Side-chain replacements in an antibody Fv against a YCII-related protein

The target was a YCII-related domain-containing protein from Actinomycetes.

Target sequence: MKYLLTINMHQGLWDGLSEEEHNSVYAAHERFLAATTESGEFICTKAFDSPAASHTVRIREDATEVATGLASDSETFLCGYYLVECASIDRAIELAALVPEARHTAVEVRPIIHEQGKE

Starting Fv, with heavy and light chains each numbered sequentially: VH: EVQLLESGGGLVQPGGSLRLSCAASGFYRSFLFMAWVRQAPGKGLEWVSRIYVTADLTHYADSVKGRFTISRDNSKNTLYLQMNSLRAEDTAVYYCAGLDRKLQKIPGMAIMDLFSHWGQGTLVTVSS VL: DIQMTQSPSSLSASVGDRVTITCRASQSIYNYLAWYQQKPGKAPKLLIYKASTLHTGVPSRFSGSGSGTEFSLTISGLQPDDFATYYCQQGQNVPPTFGQGTKVEIK

Computed backbone of the complex, before any changes:
Amino acid sequence: MKYLLTINMHQGLWDGLSEEEHNSVYAAHERFLAATTESGEFICTKAFDSPAASHTVRIREDATEVATGLASDSETFLCGYYLVECASIDRAIELAALVPEARHTAVEVRPIIHEQGKE
Amino acid sequence: EVQLLESGGGLVQPGGSLRLSCAASGFYRSFLFMAWVRQAPGKGLEWVSRIYVTADLTHYADSVKGRFTISRDNSKNTLYLQMNSLRAEDTAVYYCAGLDRKLQKIPGMAIMDLFSHWGQGTLVTVSS
Amino acid sequence: DIQMTQSPSSLSASVGDRVTITCRASQSIYNYLAWYQQKPGKAPKLLIYKASTLHTGVPSRFSGSGSGTEFSLTISGLQPDDFATYYCQQGQNVPPTFGQGTKVEIK
Repeated sequence: MKYLLTINMHQGLWDGLSEEEHNSVYAAHERFLAATTESGEFICTKAFDSPAASHTVRIREDATEVATGLASDSETFLCGYYLVECASIDRAIELAALVPEARHTAVEVRPIIHEQGKE
Repeated sequence: EVQLLESGGGLVQPGGSLRLSCAASGFYRSFLFMAWVRQAPGKGLEWVSRIYVTADLTHYADSVKGRFTISRDNSKNTLYLQMNSLRAEDTAVYYCAGLDRKLQKIPGMAIMDLFSHWGQGTLVTVSS
Repeated sequence: DIQMTQSPSSLSASVGDRVTITCRASQSIYNYLAWYQQKPGKAPKLLIYKASTLHTGVPSRFSGSGSGTEFSLTISGLQPDDFATYYCQQGQNVPPTFGQGTKVEIK
């Protein structure tokens, strides 16, 4: 079964971490990638550009409206994800606990129920 | 500014060993990781290995895996490359390089492997 | 491994010319591309990272563009000091890989 592990961040929290804490977060992501690649559970990962580089599109009264930024005004934002395939949601939760943002903010475990697209 | 200075290059027979050193002057803990990059005579650049400055995490090119070992001594601000079972194709100038973490501004997940600082290089020649 | 292909392998140009070097990746590397300048007998020097960001101290006549698989380095108003070999390098995947280099000769 496939699970999306969403990685969330708060910019103020990230900016307040020490240089050693930043390096620890980077290293923990690389350890996670190496471990899940070896176990065969890793499928892919994506990291997103900052919210300021994003655009939100709406259609109102048949007109296209484009705003800079994200649709949500939440203090936390999705900064990336891991897509994993593993035996159960309990295993997906174990994997999410290894993602360093679980300690600083949160990692969501989202079960995948439909998939379509290019391979 | 951090300056990098390699040493330990020389002439060695196939199957032999050498240990390269890279002394960092200045504040080398500003680096996210350090690396070895080599350049065979008249050829392009080839990454060899990297190590995080504050973590025991290493990566190797397939061509050197099992033969080369990267290490560091943070108390001496020194990077090492132990090269064993040397082959003719290992003949190159070996550069010590580092990534200043300030160039890596993306939160958490993605690391761009790039080299903001380079030493002058040390020549390793493997021949009979 | 991601292969990086540079074009041209060499070029000759006059002082003041505008030159463009291209770099193609075998798969998308987004903007994880760096450009280096290397003069004979010297170590490479970082010019540009994240495809288009000029490294500190690099003259503004250097610029980079592109994303995905196609990238370019442009030197606007070539100077005698720009005689060198230029390398692109992807930083998306381990191992990081370099293009074969482009030698720029000044007439």

Every structure and effect described here was predicted, and none came from a binding experiment.

The first candidate combined heavy Arg50→Lys + heavy Ile106→Val + light Tyr30→Glu. Heavy Arg50 had formed a salt bridge with target Glu30, the backbone of heavy Ile106 had hydrogen-bonded to target Tyr26, and light Tyr30 had grazed target Lys46. The combination was disfavored by the calculation, so the starting Fv remained the working design. No reliable binding geometry emerged, and the setback could not be traced to any one contact or replacement.

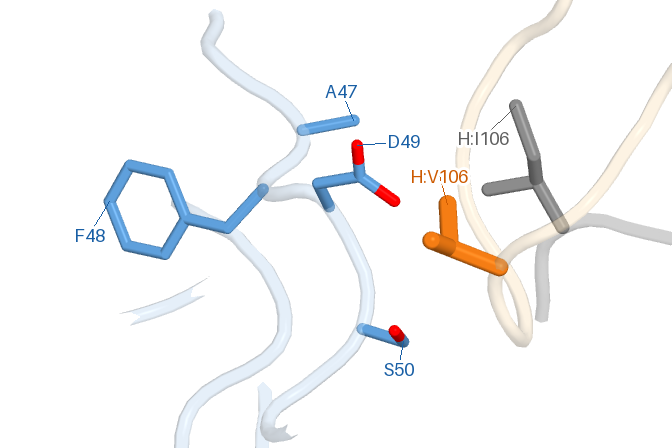
Heavy Ile106→Val is shown with the old side chain in gray, the new one in orange, and target Ala47, Phe48, Asp49 and Ser50 in blue. Only one of the repeated predictions is pictured each time, with dashes for its possible hydrogen bonds; a bond that most other predictions lack is treated as absent in the text.

Heavy Ile106→Pro, made alone, again changed the residue whose backbone bonded to target Tyr26. It was predicted to strengthen binding and was carried forward. The proline lost that bond and rested against target Trp14, while heavy Pro107 shifted from Trp14 to target Cys79. Heavy His59 gained a hydrogen bond to target Glu30, although heavy Thr54 and Met109 lost contacts with target Asn23 and Tyr82, respectively. Proline restricts the backbone and may have held this loop, CDR-H3, in a more suitable shape.

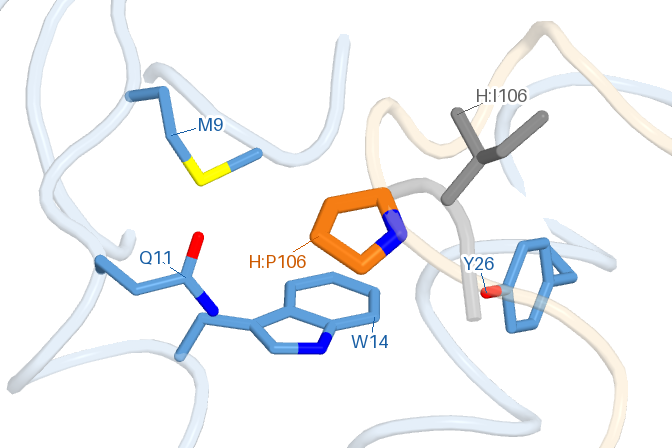
Heavy Ile106→Pro is shown with target Met9, Gln11, Trp14 and Tyr26.

The next candidate carried heavy Met109→Leu + Ala110→Phe + Ile111→Pro. The methionine had lain against target Ile7, His29, Ala47 and Gly80, the alanine had just reached Ala47, and the isoleucine had touched target Tyr26. Predicted affinity was higher, and all three entered the working design. Heavy Leu109 kept the methionine's contacts except Gly80, and heavy Pro111 met target Tyr26 and Glu30. Heavy Phe110 now nestled among target His29, Glu30, Leu33, Thr45 and Tyr82. Elsewhere, heavy Thr54 and Pro107 regained target Asn23 and Trp14, respectively, while heavy His59 let go of Glu30. An aromatic ring covering surface beyond the reach of alanine offered a plausible explanation, but the three replacements were not tested separately.

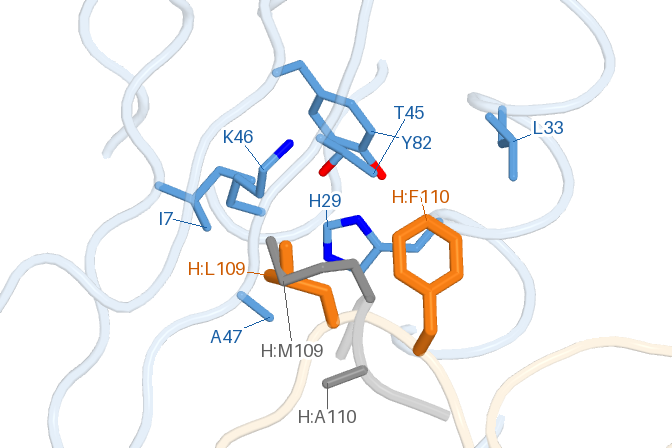
Heavy Met109→Leu + Ala110→Phe are shown with target Ile7, His29, Leu33, Thr45, Ala47 and Tyr82.

Heavy Arg29→Ala shortened a CDR-H1 side chain that only brushed target Glu19. Predicted affinity was essentially unchanged, and the arginine stayed. Alanine made the same marginal contact, suggesting that the positive charge had contributed little despite the nearby carboxylate.

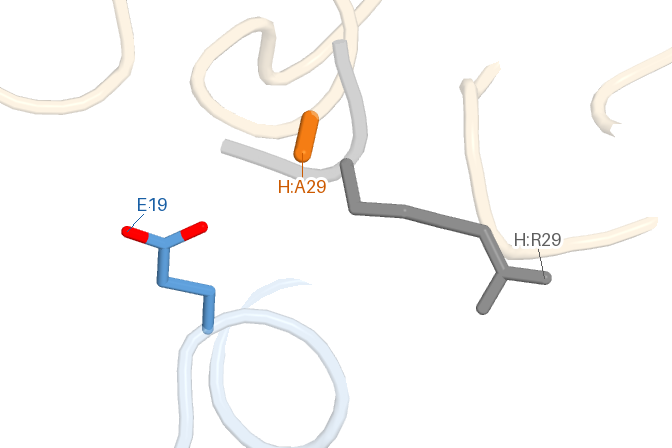
Heavy Arg29→Ala is shown beside target Glu19.

In the same loop, heavy Phe27→His altered another residue in glancing contact with target Glu19. The replacement was expected neither to help nor to hurt and was not adopted. Histidine made no lasting contact with the target, so this peripheral position apparently had little to lose.

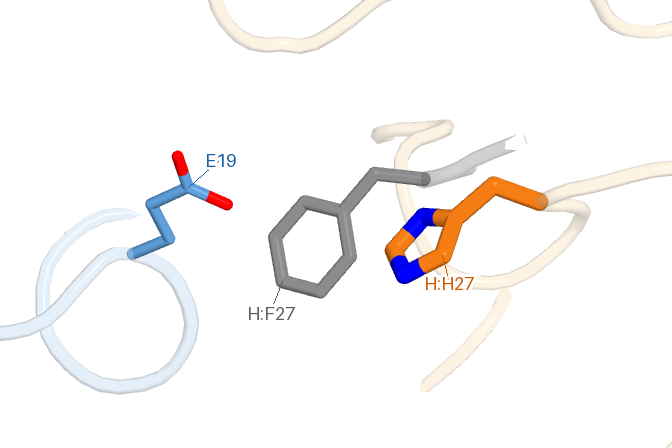
Heavy Phe27→His is shown near target Glu19.

Heavy Val53→Thr, in CDR-H2, replaced a residue that scarcely reached target Asn23. The calculation favored this candidate, which became the working design. Threonine hydrogen-bonded to Asn23, as the backbone of heavy Leu32 now did too. Heavy His59 recovered its bond to target Glu30, and heavy Pro106 settled against target Asp49. Threonine is close to valine in shape but has a hydroxyl in place of a methyl group, so it probably gave the target's amide a polar partner without needing more room.

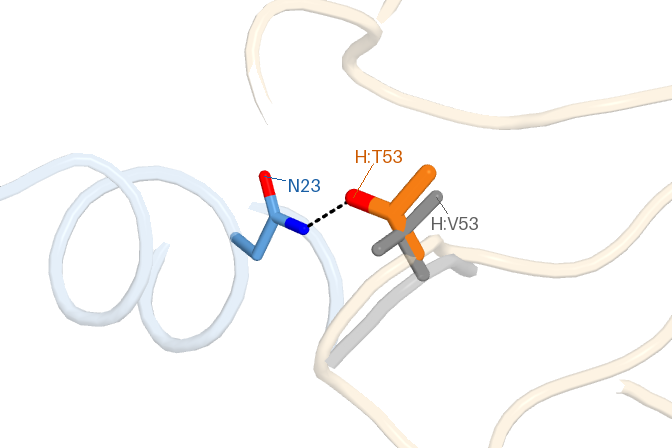
Heavy Val53→Thr is shown with target Asn23.

Heavy Pro107→Phe changed a CDR-H3 residue that leaned on target Trp14 and bonded through its backbone to target Tyr26. This candidate was expected to be a weaker binder and was set aside. Phenylalanine reached target Gln11, Trp14, Ser50 and Phe77, but the Tyr26 bond disappeared, and heavy Pro106 traded its contact with target Asp49 for a backbone bond to Trp14. The wider packing may not have made up for the altered loop geometry.

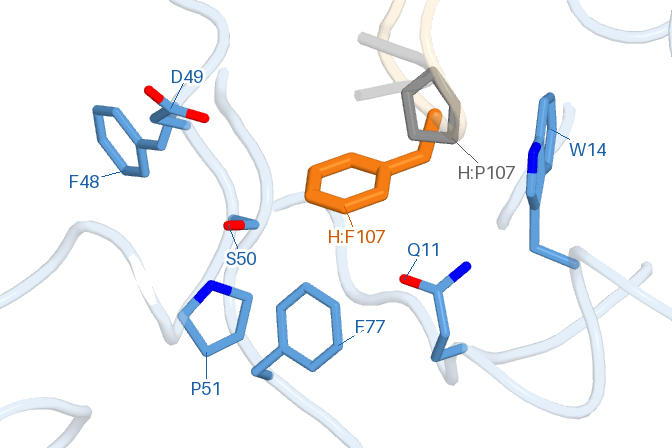
Heavy Pro107→Phe is shown with target Gln11, Trp14, Asp49, Ser50 and Phe77.

Heavy Leu109→Phe placed a ring where leucine had fitted against target Ile7, His29 and Ala47. Predicted affinity was far lower, and leucine was retained. The ring kept those neighbors and added target Lys46, Gly80 and Tyr82. Among other shifts, however, heavy Leu32 and His59 lost their hydrogen bonds to target Asn23 and Glu30, respectively. The flexible starting methionine had also reached Gly80 and Tyr82, but a rigid ring beside heavy Phe110 may have fitted only by unsettling the rest of the interface.

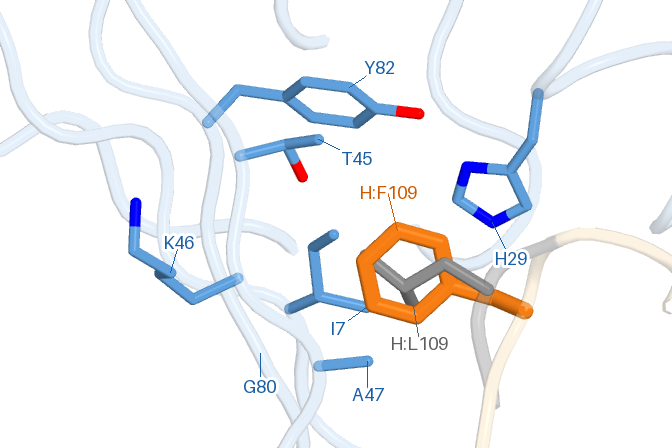
Heavy Leu109→Phe is shown among target Ile7, His29, Lys46, Ala47, Gly80 and Tyr82.

Heavy Arg50→Met put a neutral side chain in place of the salt-bridge partner of target Glu30. It was predicted to weaken binding greatly and was dropped. Methionine found no stable contact, and no other contacts changed, which pointed to the lost charge pair as the cause. The earlier lysine at this position had come with other replacements, so whether any positive charge would serve remained unknown.

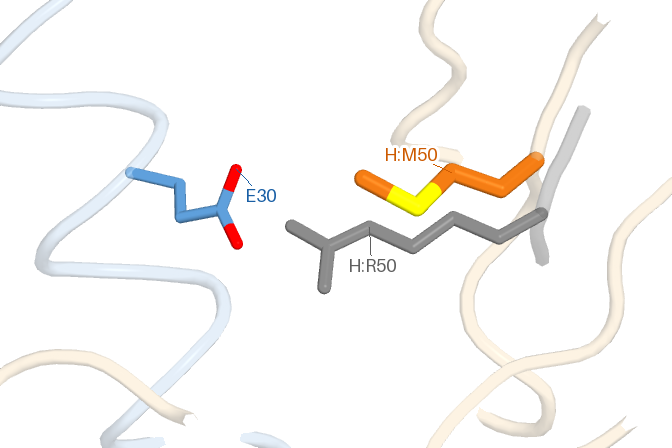
Heavy Arg50→Met is shown with target Glu30.

Heavy Leu109→Pro revisited the position beside target Ile7, His29 and Ala47. The calculation strongly disfavored it, and the working design stood. Proline touched the same residues, but heavy Pro107 lost its backbone bond to target Tyr26. The short, constrained ring probably distorted the loop or filled the site less fully than leucine.

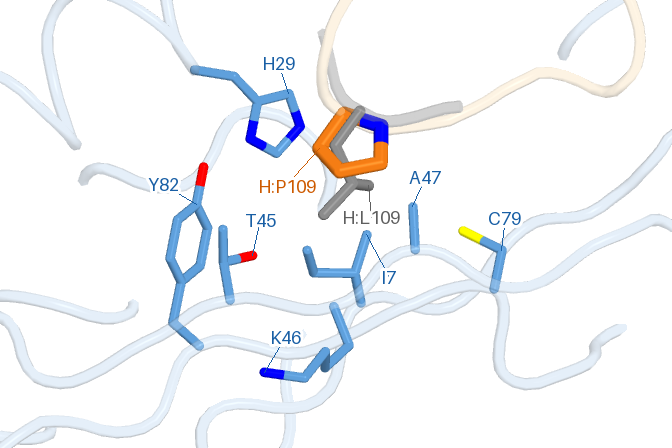
Heavy Leu109→Pro is shown with target Ile7, His29, Ala47, Cys79 and Tyr82.

Heavy Leu57→Gly removed a CDR-H2 side chain that lay across target Ala27 and Glu30. Predicted binding hardly changed, and the replacement was not kept. Glycine made no persistent contact, while heavy Ala55 came to rest on target Asn23. Either the leucine added little on this helix surface, or the new contact offset its loss.

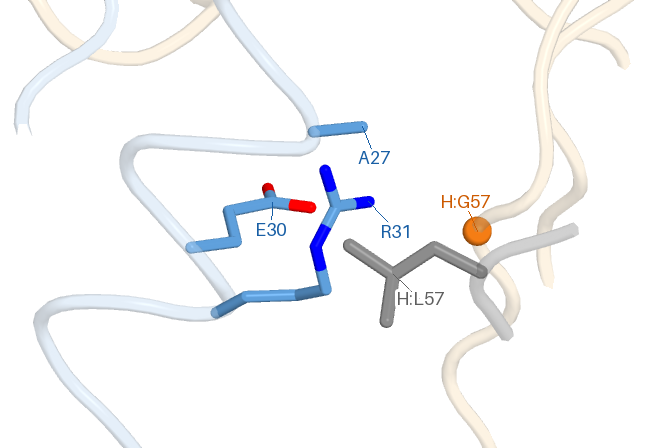
Heavy Leu57→Gly is shown with target Ala27, Glu30 and Arg31.

Another candidate joined heavy Tyr28→Thr + Pro107→Phe + Gly108→Ala. The tyrosine had had no regular partner, the proline had engaged target Trp14 and Tyr26, and the glycine had skimmed target Tyr26 and Ala47. The candidate was expected to bind about as well as the working design, which stayed in place. Threonine remained uninvolved, alanine grazed Ala47, and phenylalanine met target Met9, Gln11, Trp14 and Phe77 without the Tyr26 bond. Heavy Arg29 gained a salt bridge to target Glu19, while heavy Leu32, His59 and Pro106 lost contacts. Since the phenylalanine alone had been disfavored, its companions may have compensated, although the contacts did not establish how.

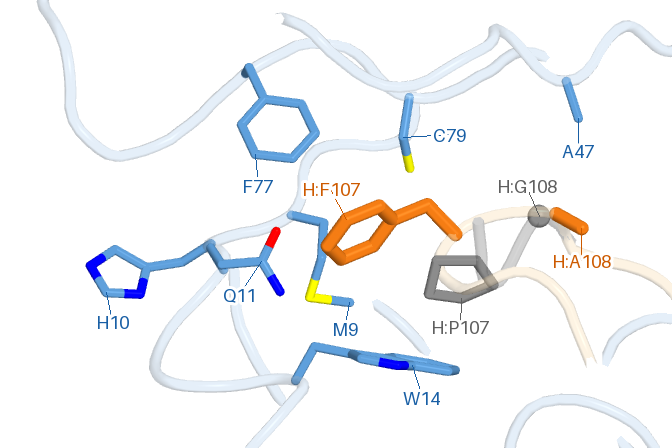
Heavy Pro107→Phe + Gly108→Ala are shown with target Met9, Gln11, Trp14, Ala47 and Phe77.

Heavy Pro111→Met exchanged a residue that sat against target Tyr26. It was expected to hurt binding severely, and proline was kept. Methionine still touched Tyr26, but heavy Pro106 parted from target Asp49, heavy Pro107 lost its Tyr26 bond, and heavy Phe110 left target His29. Losses spread along the loop suggested that the proline helped to position its neighbors.

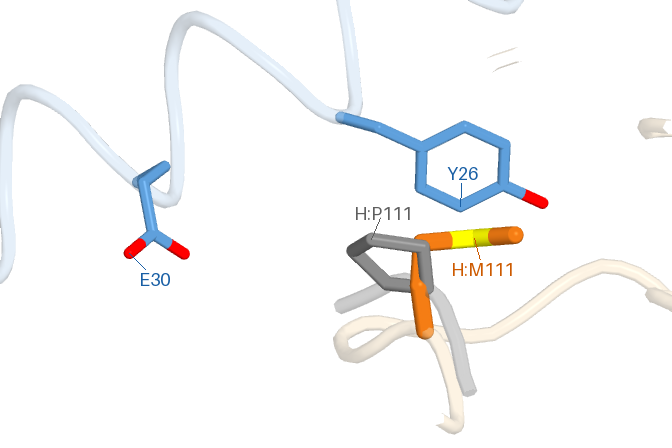
Heavy Pro111→Met is shown with target Tyr26 and Glu30.

Heavy Pro107→Arg introduced a charge where proline had touched target Trp14 and hydrogen-bonded to target Tyr26. Predicted affinity was lower, and the candidate was discarded. Arginine lay along target Met9 and Trp14 and formed a salt bridge with target Glu101, but the Tyr26 bond was again absent. As with phenylalanine alone, the new side-chain contacts seemed worth less than the backbone arrangement that proline supported.

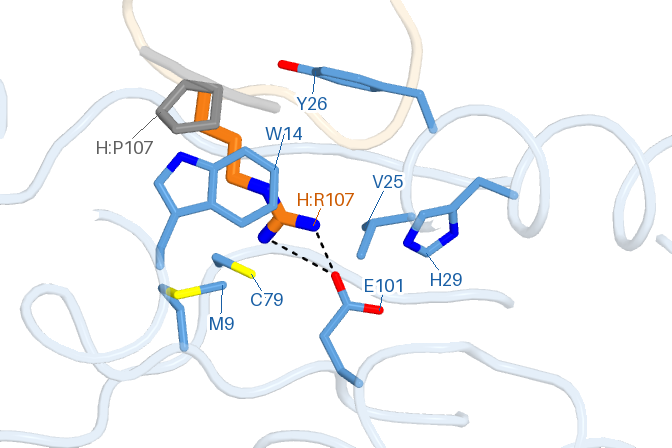
Heavy Pro107→Arg is shown with target Met9, Trp14, Tyr26 and Glu101.

The best design overall carried heavy Val53→Thr + Ile106→Pro + Met109→Leu + Ala110→Phe + Ile111→Pro, with the light chain unchanged. Its interface was modelled with confidence, and it was expected to be a far stronger binder than the starting Fv.

Final sequence: VH: EVQLLESGGGLVQPGGSLRLSCAASGFYRSFLFMAWVRQAPGKGLEWVSRIYTTADLTHYADSVKGRFTISRDNSKNTLYLQMNSLRAEDTAVYYCAGLDRKLQKPPGLFPMDLFSHWGQGTLVTVSS VL: DIQMTQSPSSLSASVGDRVTITCRASQSIYNYLAWYQQKPGKAPKLLIYKASTLHTGVPSRFSGSGSGTEFSLTISGLQPDDFATYYCQQGQNVPPTFGQGTKVEIK

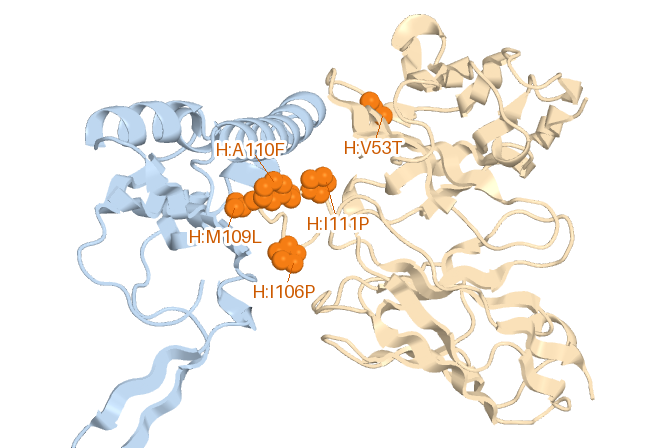
The whole final complex is shown with the target in pale blue, the binder in pale orange, and side chains that differ from the start as orange spheres.

Against this target, the predictions favored a heavy chain that combined polar contacts along one helix with a shaped, hydrophobic CDR-H3. Target Glu30 called for the positive charge of heavy Arg50, accompanied by hydrogen bonds from heavy Tyr52 and His59. Target Asn23 suited small hydroxyl side chains at heavy 53 and 54, with further bonds from heavy Arg101 and the heavy Leu32 backbone. In CDR-H3, the preferred combination was a medium aliphatic residue at 109 against target Ile7, His29 and Ala47, an aromatic ring at 110 reaching target Leu33, Thr45 and Tyr82, and prolines at 106, 107 and 111 near target Asp49, Trp14 and Tyr26.

The calculations argued against neutralizing heavy 50, placing phenylalanine or proline at heavy 109, or swapping the proline at heavy 107 or 111 for a larger residue on its own. They were largely indifferent to the replacements tried at heavy 27, 29 and 57. Reaching more of the target did not by itself raise predicted affinity, particularly when it came at the expense of established hydrogen bonds.